Q: What chemical problem does this site pose? The target is an H-NS family nucleoid-structuring protein from Pseudomonadota, one of the bacterial proteins that bind DNA and help organize the chromosome.
Target sequence: MVRKRTALEIDAEIAKLQREREETRVAEKAGVVARMKEAIAYYGITAADLGLGGASRKASGSAKKPSPEAGRVKFKDDAGHTWSGFGPKPRWFAEALASGKTEADLRVA
Starting binder sequence: SSPSEEMQRFLKEEAKELLRIASENEELREKLEEILREVEEAESEKSLRKVFRKLIKVFIEVVEMLDNS

This is the structural model for those sequences.
């Protein structure tokens, strides 16, 4: 009795799976963050151990740089996804390029 | 059990979990595989803490990947 699904039925399943992926992503992040925070506290890892705190500075908010170009967000899409441009390329960024967009199309000012 | 053995087990388990999460990302996979090798080879608390610091840096990259996926 199983027959070829309609395009609308397939679209609905895709949306469902995308929701499930997002829920999984959130849960995975929460899990690793919680375990890492506990471990840092338990083993006494300090900001100095990590090279944070501006090389042993304790200025709250890490003395803001005068340069407004500090690269916190370099790329953004219409869905509100952002990326600093450093580290591994996000899936949304790679998919945007594959769809015909260029880096200039995604770049934030 | 010694504190060093506890830390080694934690680092191994956490690196494996991060590796599972980041398996689709080749660059992060390579970094986490190296960390796993270093955890296994570490013979001192000093070495384990060095690996711990490396793992934390990669952990940050994995979290950024999850935020942007």
């Amino acid at each position: 009795m199983v027959r070829k699904r309609t395009a609308l039925e397939i679209d609905a399943e895709i949306a469902k799976l995308q929701r499930e992926r997002e829920e999984t992503r959130v849960a995975e992040k929460a899990g690793v963050v919680a375990r890492m925070k506990e471990a840092i506290a338990y083993y006494g890892i300090t900001a100095a151990d990590l090279g944070l705190g501006g090389a042993s500075r304790k200025a709250s908010g890490s003395a803001k740089k005068p340069s407004p170009e500090a690269g916190r967000v370099k790329f953004k899409d219409d869905a509100g996804h952002t990326w600093s441009g450093f580290g591994p390329k996000p899936r949304w960024f790679a998919e945007a390029l594959a769809s015909g967009k260029t880096e200039a199309d995604l770049r934030v000012a | 059990s010694s504190p060093s053995e506890e830390m080694q087990r934690f680092l191994k388990e956490e690196a494996k979990e991060l590796l599972r999460i980041a398996s689709e990302n080749e660059e992060l996979r390579e970094k986490l595989e190296e960390i796993l090798r270093e955890v296994e080879e570490a013979e001192s608390e000093k070495s384990l803490r060095k690996v711990f610091r490396k793992l934390i840096k990669v952990f940050i990259e994995v979290v950024e990947m999850l935020d942007n996926s």

A: It is a greasy strip edged with charge. The target's Val32, Val33, Met36, Ala39, Ile40, Ile45 and Leu50 want nonpolar partners, while Arg25, Lys29 and Arg35 want acids, and Glu28 and Asp49 want bases. Tyr43 offers both a ring and hydrogen bonds. The 69-residue starting binder, our first reference, meets this with helices 1 and 3. Nothing here has been measured in a lab: the structures are computed, and each verdict rests on how favorably a structure prediction model rates the interface.

Q: Start with Phe52Met plus Ser69Gln. Phe52, on helix 3, packs against the target's Ala39, Tyr43 and Ile45; Ser69, in the end loop, only grazes Arg21 and Arg25. Is the variant a stronger binder?

A: No, it's predicted to be a much weaker one. The model can't place it reliably, so there are no new contacts to read. Met is nonpolar but lacks Phe's aromatic ring, which may matter here; the pairing leaves that open.

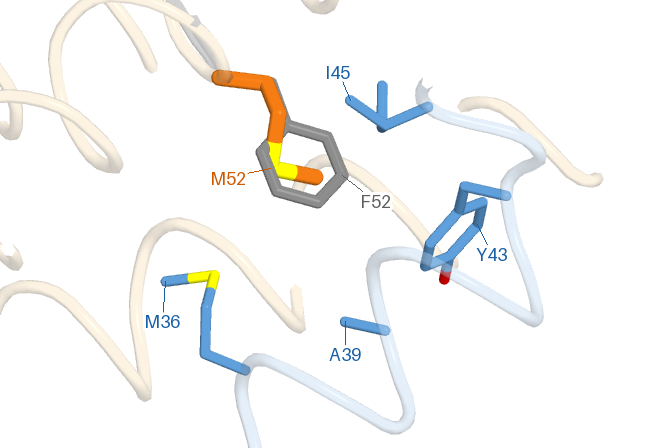
Phe52Met laid onto the earlier design's pose, with the old side chain in gray, the new one in orange and the target's Met36, Ala39, Tyr43 and Ile45 in blue. Here and below, any dashes link polar atoms that lie close in one sampled model; only those that persist from model to model count as bonds in the text.

Q: Next, Glu6Tyr with Arg20Gln, both on helix 1. Glu6 hydrogen-bonds to the target's Tyr42, and Arg20 forms a salt bridge with Glu28. Describe the binding consequence.

A: Decline, and a large one by prediction. Again the pose can't be trusted. Gln20 carries no charge, so it can't replace the salt bridge to Glu28, which is one possible cost.

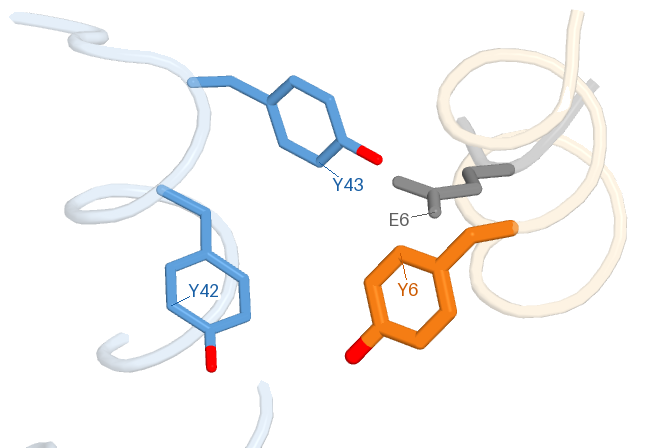
Glu6Tyr beside the target's Tyr42 and Tyr43.

Q: Now Glu6Ser with Arg53Ile. Glu6 again starts from its bond to Tyr42; Arg53, on helix 3, lies against the target's Asp49 and Leu50. Would you keep the variant or drop it?

A: Keep it; predicted binding improves, and both mutations carry forward into the reference. Ser6 hydrogen-bonds to Tyr43, through its backbone as well. Ile53 still packs on Asp49 and Leu50 and adds Ile45, a likely gain since both are nonpolar. Arg49 also picks up a salt bridge with Asp49 and a hydrogen bond to Gly44's backbone. The two mutations' shares can't be separated.

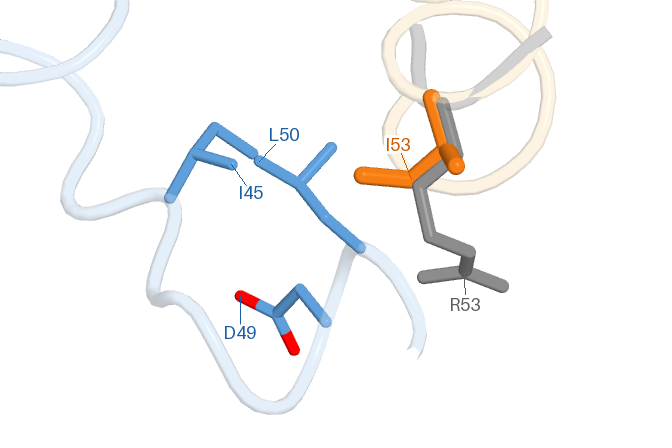
Arg53Ile beside the target's Ile45, Asp49 and Leu50.

Q: On that new reference, take Phe10Val with Arg20Ala. Phe10, on helix 1, packs on the target's Ala39, and Arg20 holds its salt bridge with Glu28. Suppose someone swapped in both. Would that be an upgrade for binding?

A: No, a steep downgrade, the model expects. It finds no dependable pose. Val is smaller than Phe and Ala has no charge, so both the greasy contact and the salt bridge probably suffer.

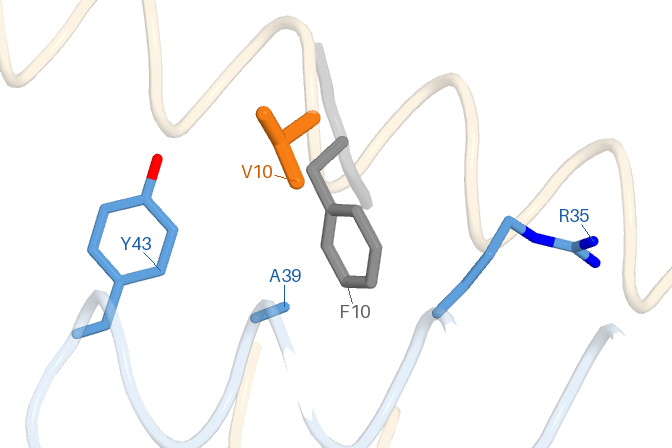
Phe10Val beside the target's Arg35, Ala39 and Tyr43.

Q: Then Phe52Tyr with Phe59Asn, both on helix 3. Phe52 packs on Ala39, Tyr43 and Ile45; Phe59 covers the target's Val32, Val33 and Met36. Say whether the pair raises binding.

A: It doesn't; it lowers predicted binding sharply. Tyr52 gains a hydrogen bond to Ile40's backbone and keeps Ala39 and Ile45, but leaves Tyr43. Asn59 reaches only Met36, likely because it is much smaller than Phe. Elsewhere Ser6 loses its side-chain hydrogen bond to Tyr43, and Ile53 lets go of Ile45.

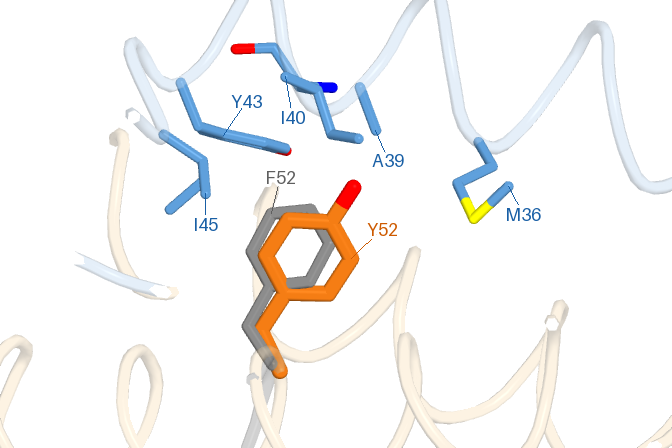
Phe52Tyr beside the target's Met36, Ala39, Ile40, Tyr43 and Ile45.

Q: What about Glu14Arg with Ser69Asp? Glu14, on helix 1, packs on the target's Arg35 and forms a salt bridge with it; Ser69 makes only passing contact with Arg21 and Arg25. Does the variant enhance binding of the binder to the target?

A: No, it is predicted to reduce binding greatly, and the pose is lost. Arg14 would set positive charge against Arg35's positive charge, a plausible source of trouble.

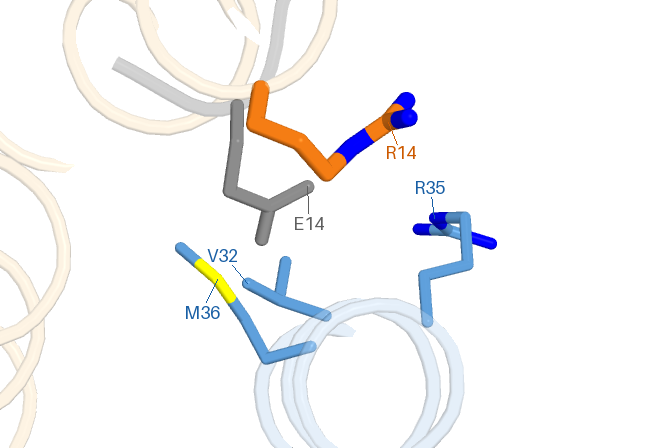
Glu14Arg beside the target's Val32, Arg35 and Met36.

Q: Consider Ser6Val with Ile21Lys on helix 1. Ser6 makes its hydrogen bonds to Tyr43, and Ile21 packs on the target's Glu28. Is this variant a stronger binder?

A: No, a far weaker one by prediction, with no pose solid enough to interpret. Val's side chain can't hydrogen-bond, so part of Ser6's link to Tyr43 has no replacement. Why Lys21, which might have suited Glu28's charge, doesn't rescue the variant is unclear.

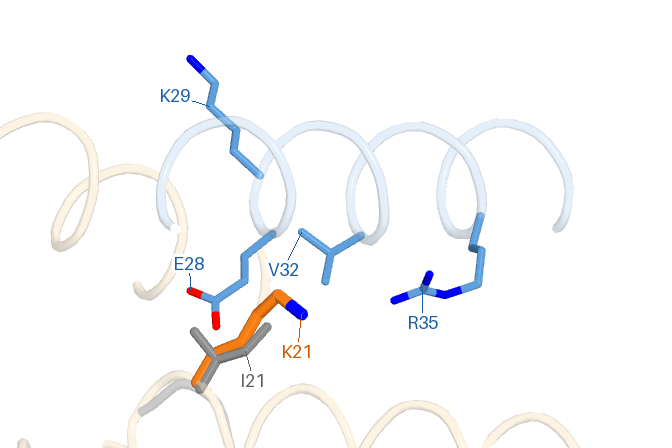
Ile21Lys laid onto the earlier design's pose, beside the target's Glu28, Lys29, Val32 and Arg35.

Q: Now Arg20Phe with Arg49His. Arg20 pairs with Glu28. Arg49, on helix 3, hydrogen-bonds to the backbone of the target's Tyr43 and Gly44 and forms a salt bridge with Asp49. A verdict on the predicted consequence?

A: Decline, again large. Phe20 finds no lasting partner on the target. His49 packs on Ile45 and Asp49 but makes none of Arg49's polar links. Losing charged partners for both Glu28 and Asp49 is the likely cost.

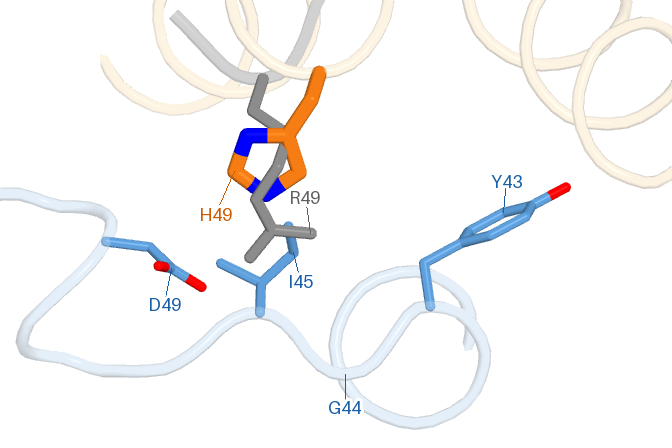
Arg49His beside the target's Tyr43, Gly44, Ile45 and Asp49.

Q: Next, Glu17Gln with Val63Thr. Glu17, on helix 1, lightly brushes the target's Val32 and Arg35; Val63, on helix 3, packs on Lys29. Keep the variant or drop it?

A: Drop it; predicted binding suffers badly. Yet Thr63 still packs on Lys29, Gln17 still brushes Arg35, and Phe52 even gains Met36 and Ile40. Against that, Ser6's side-chain hydrogen bond, Arg20's salt bridge and Ile53's contact with Ile45 all go. These shifts don't fully explain so large a drop.

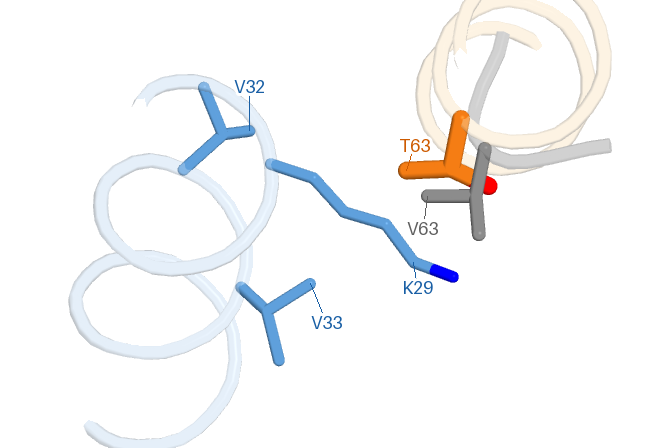
Val63Thr beside the target's Lys29, Val32 and Val33.

Q: Phe52Met comes up again, this time with Ser4Ala. Phe52 still packs on Ala39, Tyr43 and Ile45, while Ser4, on helix 1, has no steady target contact. Would swapping in both be an upgrade for binding?

A: No, a large downgrade, according to the model, which can't settle on a pose. Since Ser4 touches little, the loss of Phe52's ring is the likelier problem, though the variant doesn't isolate it.

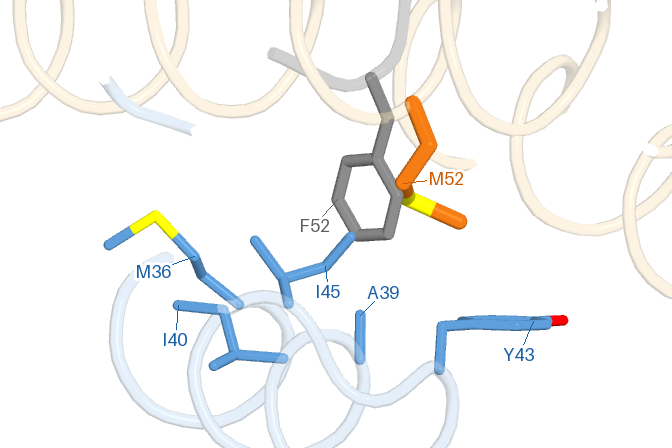
Phe52Met beside the target's Met36, Ala39, Ile40, Tyr43 and Ile45.

Q: Try Ser6Gly with Glu14Lys. Ser6 hydrogen-bonds to Tyr43, and Glu14 holds its salt bridge with Arg35. Say whether this raises binding.

A: It doesn't; predicted binding falls a long way, and the contacts can't be read. Lys14 puts a positive charge near Arg35, as Arg14 would, and Gly6 has no side chain to bond with Tyr43. Either could contribute.

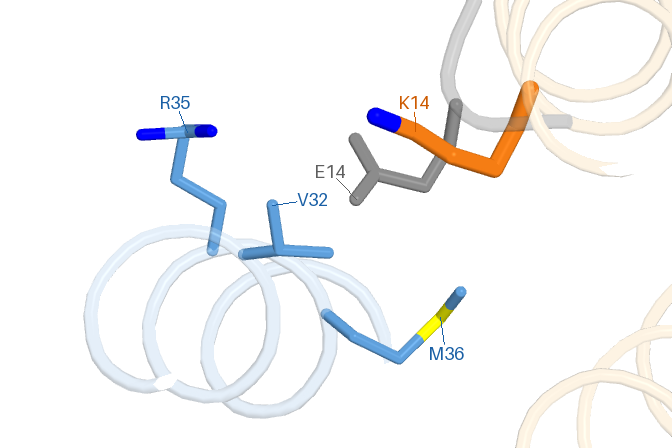
Glu14Lys beside the target's Val32, Arg35 and Met36.

Q: Then Glu14Tyr with Ile56Ala. Glu14 again starts from Arg35; Ile56, on helix 3, packs on the target's Met36, Ile40, Ile45 and Leu50. Does the variant enhance binding?

A: No, binding is predicted to be essentially unaltered, and the reference stays. Tyr14 packs on Val32, Arg35 and Met36 and hydrogen-bonds to Val32's backbone. The smaller Ala56 keeps only Met36. Phe10 gains Tyr43 and Phe52 gains Met36 and Ile40, while Arg20's salt bridge disappears, as do Ile53's contact with Ile45 and Leu55's with Met36. Gains around the new ring may offset the losses.

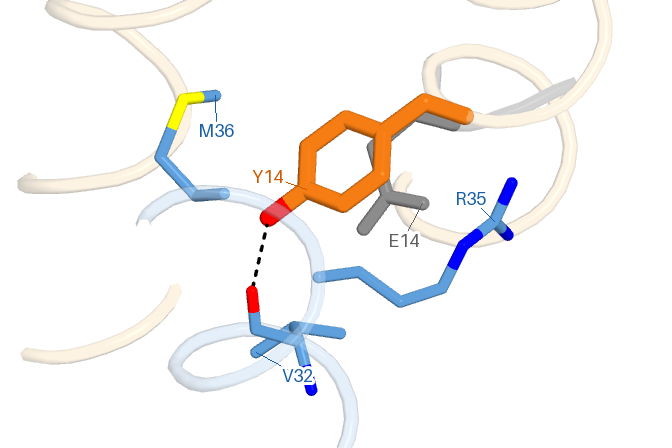
Glu14Tyr beside the target's Val32, Arg35 and Met36.

Q: What of Met7Tyr with Val63Tyr? Met7, on helix 1, packs on Tyr43 and hydrogen-bonds to it through its backbone; Val63 packs on Lys29. Is the variant a stronger binder?

A: No, it's expected to be much weaker, with no believable pose. Tyr is bulkier than either residue it replaces, so crowding is one possible reason.

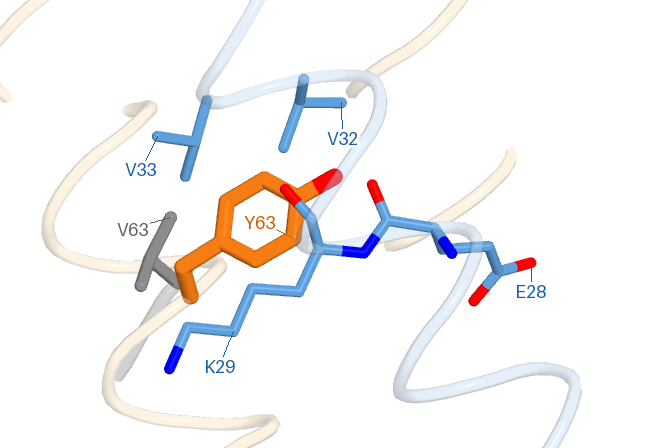
Val63Tyr laid onto the earlier design's pose, beside the target's Glu28, Lys29, Val32 and Val33.

Q: Now Arg20Asn with Asp67Tyr. Arg20 pairs with Glu28, and Asp67, near the end of helix 3, packs on the target's Lys29 and forms a salt bridge with it. The predicted consequence?

A: Decline, a large one, with the pose lost. The variant removes two charged residues that each face an opposite charge, which probably hurts.

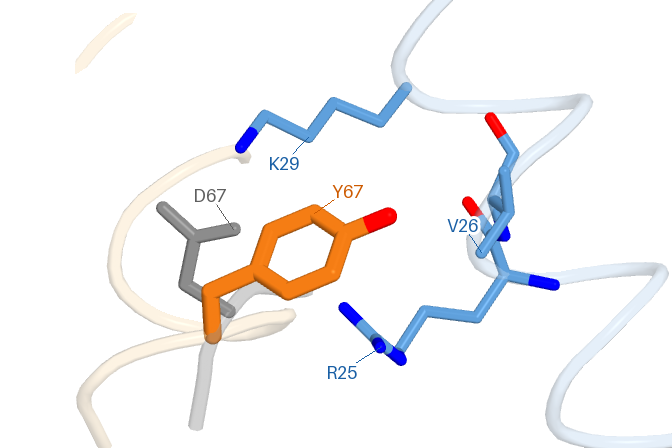
Asp67Tyr laid onto the earlier design's pose, beside the target's Arg25, Val26 and Lys29.

Q: Next, Phe52Met with Phe59Gln. Phe52 packs on Ala39, Tyr43 and Ile45; Phe59 on Val32, Val33 and Met36. Keep or drop?

A: Keep it; predicted binding improves, and both mutations join the reference. Met52 packs on Tyr43 alone, and Gln59 on Val32 and Met36. Lys57 now reaches Leu50, Ile60 reaches Met36 and Val63 adds Val32. The hydrogen bonds from Ser6 and Met7 to Tyr43 are gone. The extra contacts from neighboring helix 3 residues may outweigh those losses.

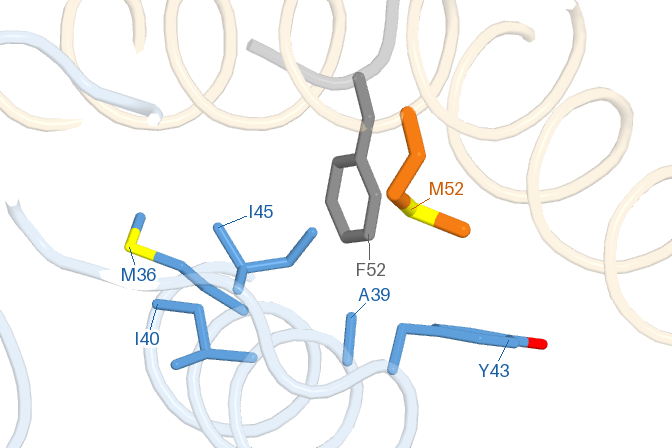
Phe52Met beside the target's Met36, Ala39, Ile40, Tyr43 and Ile45.

Q: With Met52 in place, take Pro3Glu with Gln59Phe. Pro3, on helix 1, has no steady target contact; Gln59 packs on Val32 and Met36. Would that be an upgrade?

A: No, a severe downgrade by prediction, and the pose dissolves. This restores Phe59 beside Met52, a combination that also fails in both earlier Phe52Met variants that kept Phe59. The two positions seem to depend on each other, though Pro3Glu clouds this case.

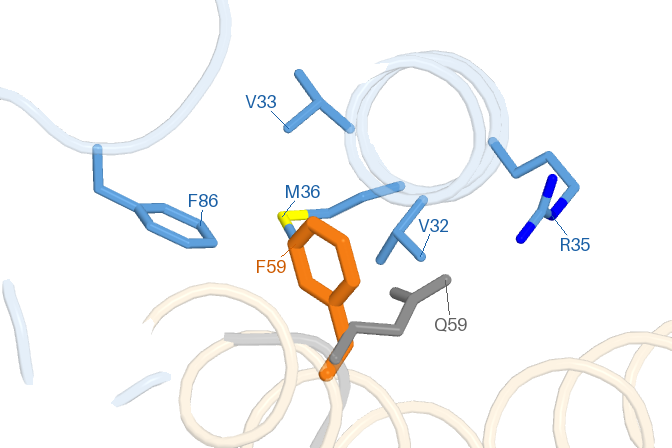
Gln59Phe laid onto the earlier design's pose, beside the target's Val32, Val33, Arg35, Met36 and Phe86.

Q: Consider Glu14Asp with Ile56Leu. Glu14 has its salt bridge with Arg35; Ile56 now packs on Ile40, Ile45 and Leu50. Say whether the pair raises binding.

A: It doesn't; it lowers predicted binding heavily. Asp14 keeps both the packing and the salt bridge. Leu56 swaps Ile40 for Met36, and Met52 gains Ile45, but Arg20's salt bridge and Ile60's contact with Met36 vanish. The contacts alone don't account for the size of the drop.

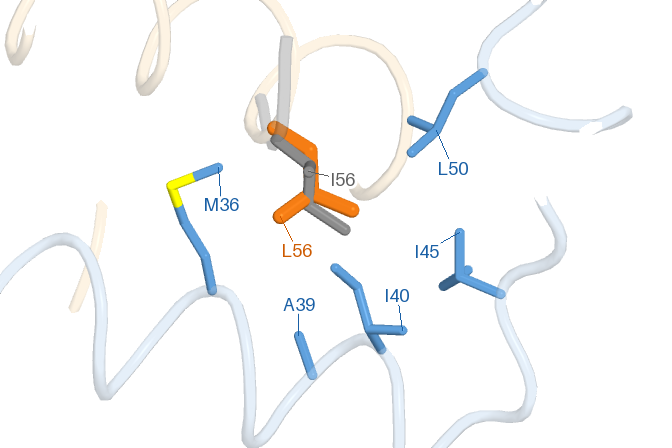
Ile56Leu beside the target's Met36, Ala39, Ile40, Ile45 and Leu50.

Q: Then Phe10Tyr with Glu14Asp. Phe10 packs on Ala39, and Glu14 pairs with Arg35. Does this variant enhance binding?

A: No, it is predicted to reduce binding, plainly though not drastically. Tyr10 keeps Ala39, adds Arg35 and hydrogen-bonds to Arg35's backbone; Asp14 holds its salt bridge. Only Arg20's salt bridge is lost, so the contacts leave the decline largely unexplained.

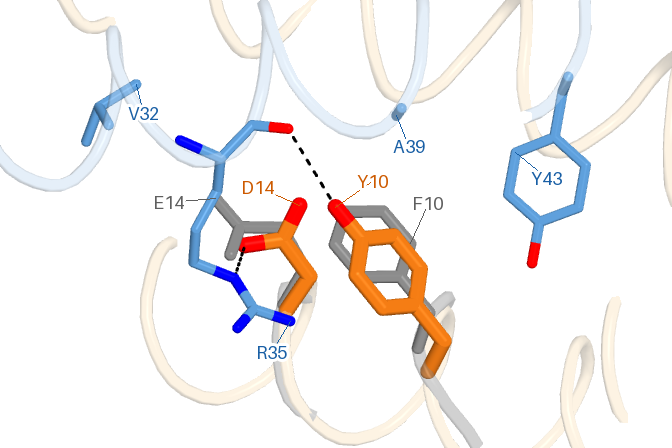
Phe10Tyr and Glu14Asp beside the target's Val32, Arg35, Ala39 and Tyr43.

Q: And Met7Ala with Val63Met? Met7 packs on Tyr43, and Val63 on Lys29 and Val32. Is it a stronger binder?

A: No, it's predicted to bind about as well, so the reference stands. Ala7 packs on Tyr42 and Tyr43, with a backbone hydrogen bond to Tyr42. Met63 trades Lys29 for Val33 and keeps Val32, a reasonable exchange for a nonpolar side chain. Phe10 gains Arg35 and Glu38, and Glu45 hydrogen-bonds to Tyr43, while Arg49 loses Gly44's backbone and Ile60 loses Met36.

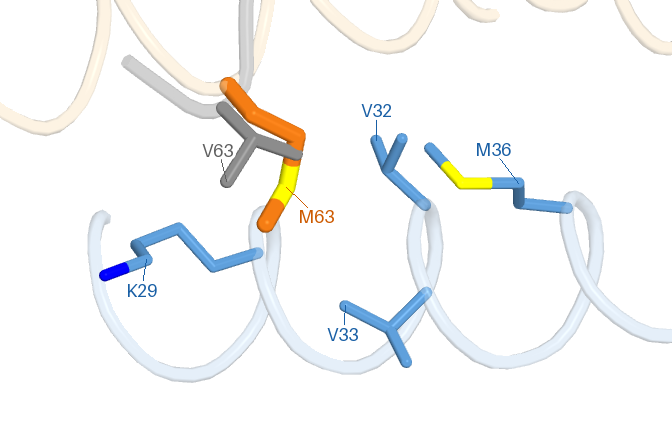
Val63Met beside the target's Lys29, Val32, Val33 and Met36.

Q: That completes the variants. Which design comes out on top?

A: The reference carrying Glu6Ser, Arg53Ile, Phe52Met and Phe59Gln, predicted to be far better than the start.
Final binder sequence: SSPSESMQRFLKEEAKELLRIASENEELREKLEEILREVEEAESEKSLRKVMIKLIKVQIEVVEMLDNS

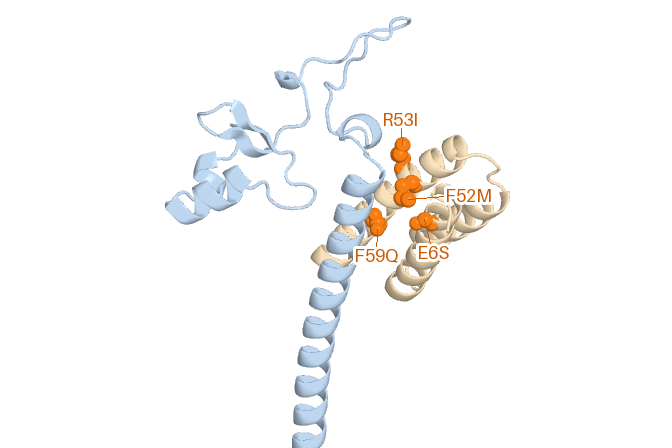
The whole final complex, with the target in pale blue, the binder in pale orange and the side chains that differ from the start as orange spheres.

Q: So what does this target want from a binder?

A: The predictions favor two helices that bury the greasy strip and answer the charges around it. On helix 1, keep Phe10 over Ala39: Val and Tyr both come with losses. Keep Glu14 facing Arg35. Lys and Arg there accompany lost poses, Asp fares worse in both its variants despite keeping the salt bridge, and Tyr is tolerated alongside Ile56Ala. Arg20 suits Glu28, and all four replacements accompany large drops, yet its salt bridge also vanishes in a variant that holds even, so its weight is uncertain. At position 6, Ser is the favored choice over Tyr, Val or Gly, although its bonds to Tyr43 are absent from the final design.

On helix 3, Ile53 and Ile56 supply nonpolar surface near Ile45 and Leu50, while Arg49 answers Asp49 and Asp67 answers Lys29. Position 63 favors a nonpolar, nonaromatic side chain: Val or Met, rather than Thr or Tyr. Treat 52 and 59 as a pair, since Met52 succeeds only with Gln59, and Tyr52 with Asn59 fails. Above all, avoid positive charge facing Arg35 and avoid stripping away the charges that meet Glu28, Asp49 and Lys29. Because every variant changes two residues at once, each of these lessons is a lead rather than a proven rule.